Q: What is the target, and where is its site?

A: It is a DUF1257 domain-containing protein from Richelia intracellularis, possibly just one domain of it. The site spans helical residues S14, E15, T18, S19 and N22, strand residues V28, L29, I30, E32 and I46, and loop residues I26, P27 and N31. Every structure and outcome here is computed, and no binding has been measured.

Q: The binder is a 125-residue nanobody, and both chains are numbered sequentially, with no antibody scheme.

Target: MSHFSTLRTKITDSEILTSSLNDLGIPVLINEDVRGYNGQHVCADIVAVLEGEYDLGWSRNADGSFDLIADLWGVAKKHNQTELINSINQKYAVNKTLKEVKQRGLQDANIKLVLK

Starting nanobody: QVQLVESGGGSVQAGGSLRLSCAASGKTDKINLVGWFRQAPGKEREGVAALSVVFGSTYYADSVKGRFTVSLDNAKNTVYLQMNSLKPEDTALYYCAASRYYRKDYLSPSSYEYWGQGTQVTVSA

Structure prediction before any mutation:
Amino acid sequence: MSHFSTLRTKITDSEILTSSLNDLGIPVLINEDVRGYNGQHVCADIVAVLEGEYDLGWSRNADGSFDLIADLWGVAKKHNQTELINSINQKYAVNKTLKEVKQRGLQDANIKLVLK
Amino acid sequence: QVQLVESGGGSVQAGGSLRLSCAASGKTDKINLVGWFRQAPGKEREGVAALSVVFGSTYYADSVKGRFTVSLDNAKNTVYLQMNSLKPEDTALYYCAASRYYRKDYLSPSSYEYWGQGTQVTVSA
């Protein structure tokens, strides 16, 4: 039985994900192995390189969303995995919202100019 | 496991141009971040320019923005720094750096794991 879990996420933007990981001080590898139990590994599109011997990975699905791929039991040895994953998701959501607000602000400004 | 060798340094008068080259060898297929740094005598090493290989974005120190251009030739495993409108304060030992890791703090030396030995650039008034 694999020690890797696969969890669906709402993440769709790889550049925002990598930037968010860096905002948390986490180094990122691209198209690399996620470290798991007993030297096991799985390749992922985006890898968060954690302190210790275990990583988090994300791989894009056909629908454009990312799955989280990790040996979460192993990650839990050095990290509070729930708090870590929540922090990543929260940073991603904030950064995505900031990008959307910029885009919406530009659209709103253009609409005001036209209606004047 | 990555070796970086800079070339193209030399002496030039203010207002002149130089193009630095950094040849990479070894396990270069996994490099995600490349950069140029410089160190003048008595000063700390400072970031000059960087390039994210995966995203293609370029980054520059304010002091060189508009004058310097970083680029990458993947086929030759070579990073370039085109330096135009050179000033005496650009005089320094220039280093090439690379990393497997993508790190957003791309002008910080701590973001890089591989370094060349440097090439001297001297700009006279």

What does F55Y+R100Y+Y101I do?

A: It ranks far worse than the start. The nanobody's F55, in CDR2, packs against target E15 and T18. In CDR3, R100 forms a salt bridge with target E32, and Y101 lies against target P27 and L29. The variant has no reliable pose, and the loss cannot be assigned to one mutation.

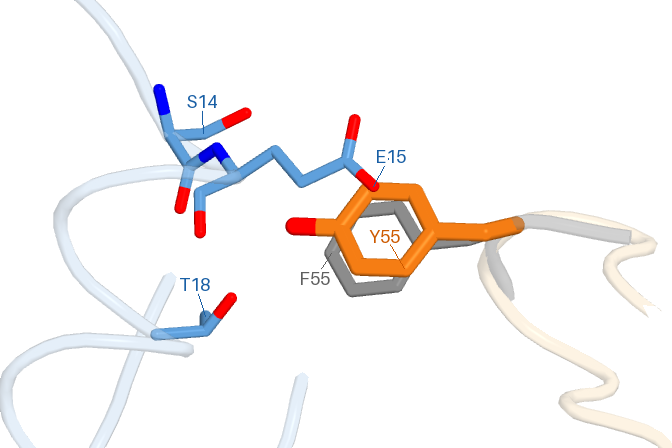
F55Y, laid onto the earlier pose, by target S14, E15 and T18, with the old side chain gray, the new one orange and the target blue. These views use one predicted model apiece and draw its polar contacts as dashes; a bond that most other predictions lack is treated as absent in the text.

Q: What about N32D, in CDR1?

A: It is a poorer predicted binder than the start. The nanobody's N32 rests on target I30, while the aspartate variant has no dependable placement. Shape hardly changes, so the likely cost is a negative charge beside a hydrophobic side chain.

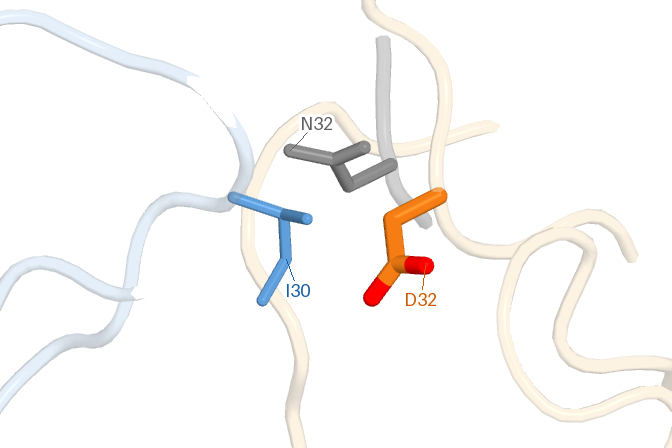
N32D beside target I30.

Q: And N32V+R100A+R103E?

A: By the model, it is far less likely to bind than the start. The original residues meet target I30, E32 and P27, respectively, and the variant has no convincing pose. Removing both arginines and adding a glutamate may suit this partly acidic site badly, though the effects cannot be separated.

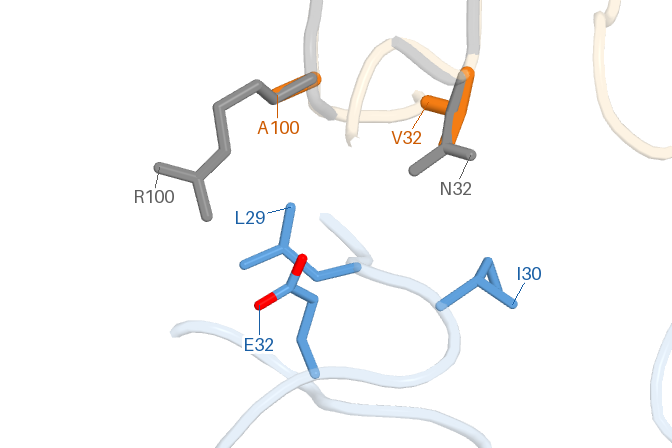
R100A and N32V, laid onto the earlier pose, near target L29, I30 and E32.

Q: How does N32M+R100L+Y101E fare?

A: It underperforms the start in silico by a wide margin. The model cannot place it reliably. Leucine cannot keep the salt bridge to target E32, and glutamate would bring charge to nonpolar target P27 and L29. Either could matter, as could methionine by target I30.

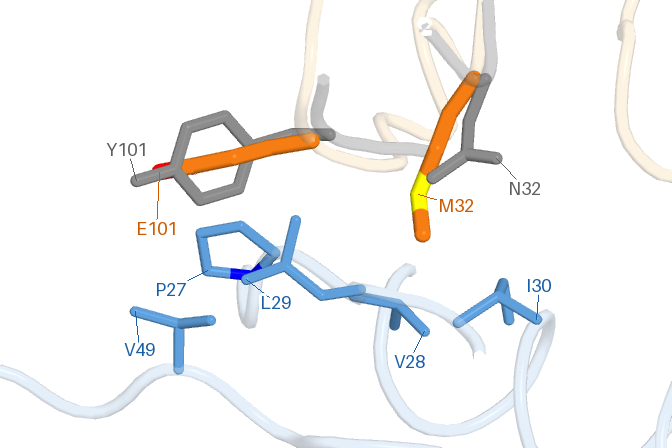
Y101E and N32M, laid onto the earlier pose, near target P27, V28, L29, I30 and V49.

Q: What does R100Y do alone?

A: It ranks worse than the start. The arginine's pairing with target E32 gives way to an uncertain pose, suggesting that a neutral ring cannot stand in for the positive charge.

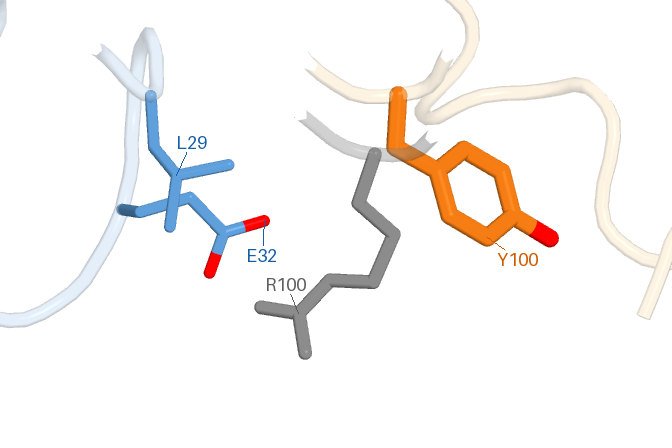
R100Y near target L29 and E32.

Q: And K30L, in CDR1?

A: This is a much poorer predicted binder than the start. The nanobody's K30 packs against target E32 and forms a salt bridge with it. With leucine, no trustworthy pose emerges, so the charge probably matters more than the hydrocarbon contact.

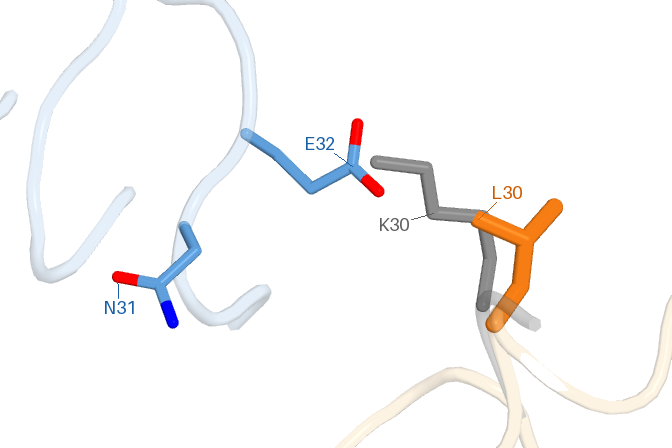
K30L near target N31 and E32.

Q: What happens with R103N, in CDR3?

A: It ranks far better than the start and becomes the best design so far. The arginine packs on target P27, whereas the asparagine only brushes target N22, and the nanobody's K104 gains packing against target S19. A shorter, neutral side chain may let the loop settle, but these modest changes do not explain so large a gain.

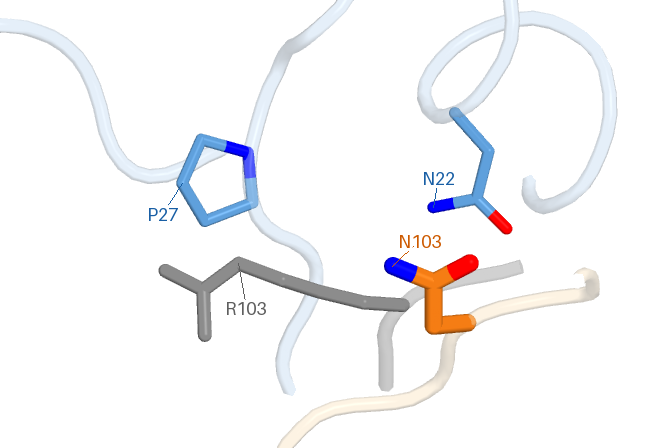
R103N near target N22 and P27.

Q: With N103 carried forward, what about F55N+S57T+Y106T?

A: It is far less likely to bind, by the model, than the best design so far. Beforehand, F55 covers target S14, E15 and T18, while S57 in CDR2 and Y106 in CDR3 graze target E15. None of the replacements holds a steady contact. The nanobody's K30 also loses a hydrogen bond to the backbone of target N31, and its Y102 stops packing on target V28. Losing the ring at 55 is a plausible cause, but it is not isolated.

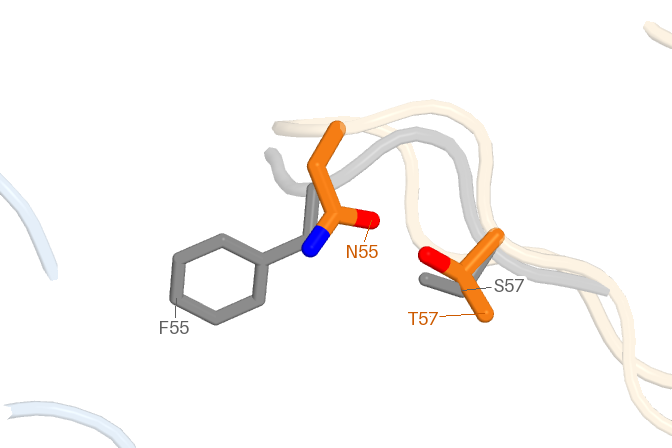
F55N and S57T, with the old binder laid onto the new pose and no target residue near enough to draw.

Q: How about K104L, in CDR3?

A: It falls far below the best design so far in silico. The lysine packs on and hydrogen-bonds to target S19, forms a salt bridge with target D23, and bonds through its backbone to target N22. The leucine variant has no reliable pose, perhaps because a bulky nonpolar group suits this polar patch poorly.

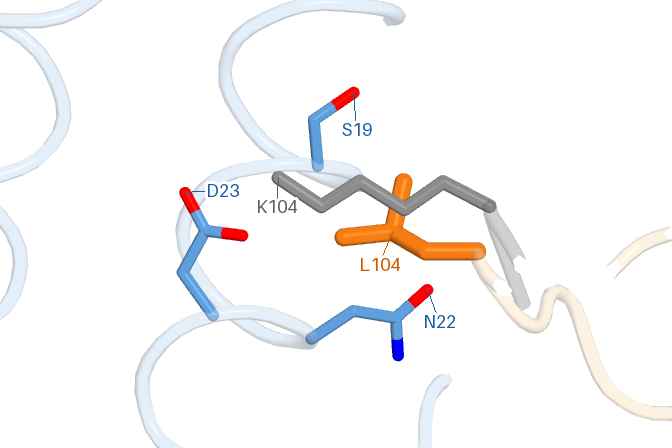
K104L near target S19, N22 and D23.

Q: What does F55Y do alone?

A: It is a better predicted binder and becomes the best design so far. The ring still packs on target S14 and E15, and tyrosine adds hydrogen bonds to target T18 and to both the side chain and backbone of S14. Its hydroxyl seems to find polar partners that phenylalanine leaves unused. The same mutation belongs to an earlier variant that ranks far worse, showing how a combination can hide a useful change.

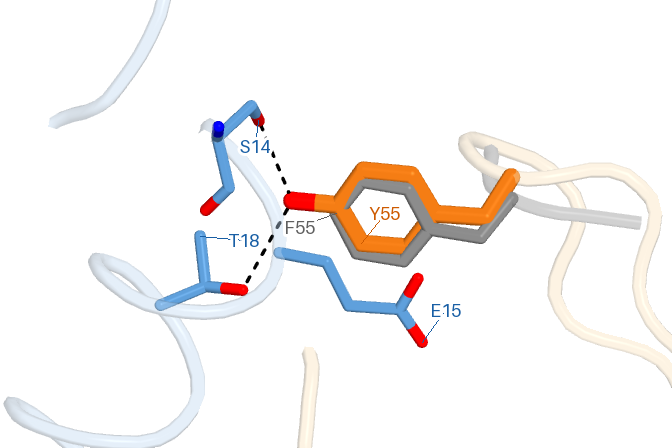
F55Y by target S14, E15 and T18.

Q: With Y55 and N103 in place, what about R100D?

A: It ranks far worse than the best design so far. Here R100 only skims target V28 and L29, yet the aspartate variant has no dependable pose. Such light contacts do not explain the drop. Repulsion from target E32 or an altered CDR3 shape might.

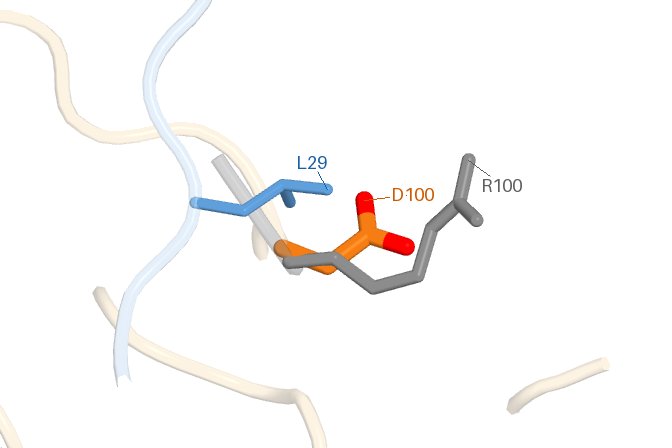
R100D, laid onto the earlier pose, near target L29.

Q: And Y55H?

A: The model makes it much less likely to bind than the best design so far. Histidine keeps the packing on target S14 and E15 and a hydrogen bond to T18, but loses tyrosine's bonds to S14. Phenylalanine lacks those too, so the smaller, more polar ring may also fit less well.

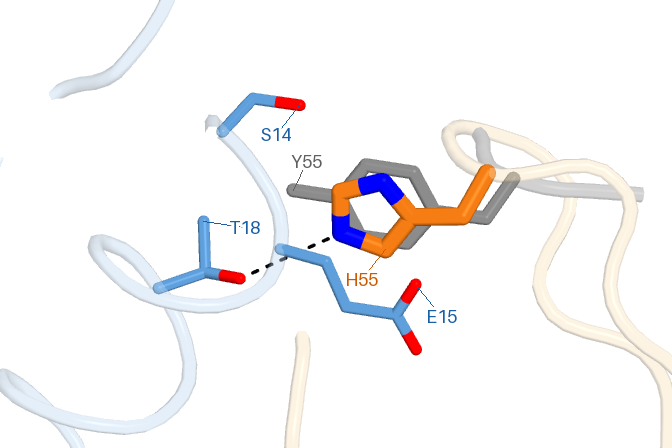
Y55H by target S14, E15 and T18.

Q: What comes of Y101L+N103R+K104G?

A: It outperforms the best design so far in silico and takes its place. L101 keeps tyrosine's contact with target L29 but not P27, which the restored R103 now covers. G104 gives up lysine's bonds to target S19, N22 and D23, only grazing N22.

Elsewhere, the nanobody's S57 and Y59 gain hydrogen bonds to target E15, and Y55 gains packing on T18 but loses its bond to the S14 side chain. Packing also disappears between nanobody K30 and target E32, and between nanobody Y102 and target V28. Glycine may let CDR3 adjust in a way leucine at 104 cannot, but no single mutation can be credited.

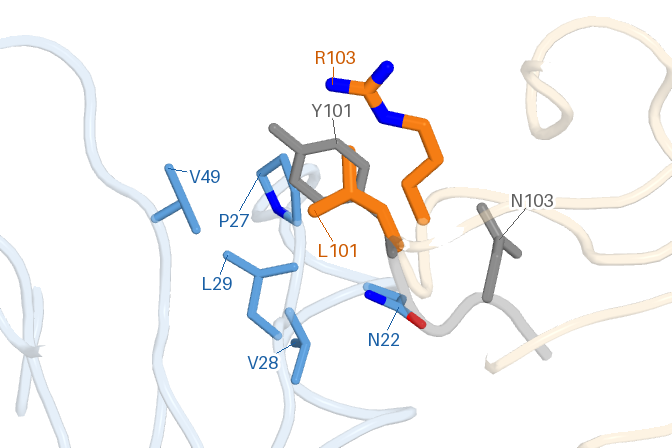
Y101L and N103R near target N22, P27, V28, L29 and V49.

Q: On that background, what does Y55K do?

A: It is a far poorer predicted binder than the best design so far. Tyrosine lies across target S14, E15 and T18, bonding to T18 and the S14 backbone. The lysine variant cannot be placed with confidence, suggesting that possible attraction to E15 does not replace a broad ring.

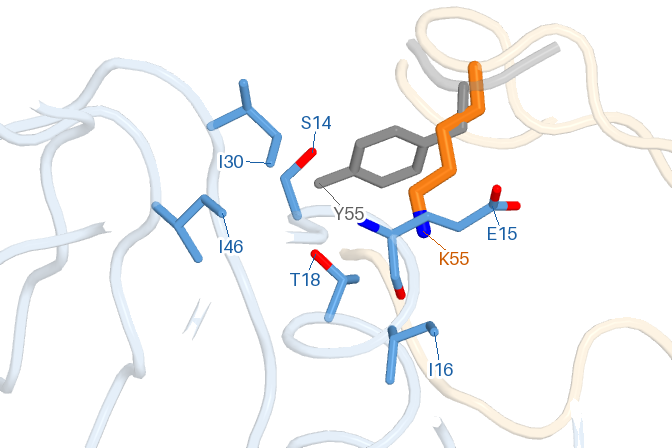
Y55K, laid onto the earlier pose, near target S14, E15, I16, T18, I30 and I46.

Q: And Y55D+L101R+Y102D?

A: It ranks far below the best design so far. No convincing pose remains. Charges replace Y55 on the target helix, L101 on target L29, and Y102, which packs on target T18 and I30 while its backbone bonds to N22 and V28. Lost packing is a likely cause, though each mutation's share is unknown.

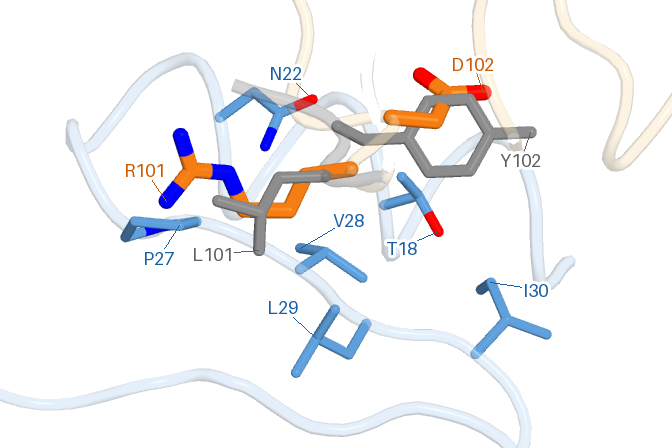
L101R and Y102D, laid onto the earlier pose, near target T18, N22, P27, V28, L29 and I30.

Q: Which design is best overall?

A: The one carrying F55Y+Y101L+K104G, with position 103 back to arginine. It ranks far better than the start, and its interface is predicted with confidence.

Final nanobody: QVQLVESGGGSVQAGGSLRLSCAASGKTDKINLVGWFRQAPGKEREGVAALSVVYGSTYYADSVKGRFTVSLDNAKNTVYLQMNSLKPEDTALYYCAASRLYRGDYLSPSSYEYWGQGTQVTVSA

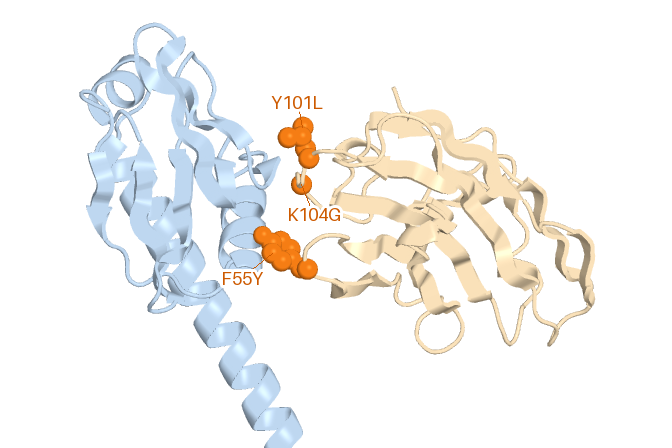
The final complex, with the target pale blue, the nanobody pale orange and side chains that differ from the start as orange spheres.

Q: What does this target want from a binder?

A: At the target helix, the predictions favor tyrosine at nanobody position 55, supported by hydrogen bonds from S57 and Y59 to target E15 and from Y106 to target N22. Along the strand, they favor uncharged contacts: L101 on target L29, and N32, V54 and Y102 on target I30, with Y102 also pairing backbones with target V28. Positive charge is favored at 30, facing target E32, and every variant replacing R100 ranks worse.

Positions 103 and 104 appear to depend on context: asparagine is favored at 103 alongside Y101 and K104, while the best design combines R103 with L101 and G104. The predictions argue against leucine at 30 or 104, aspartate at 32 or 100, and histidine or lysine at 55.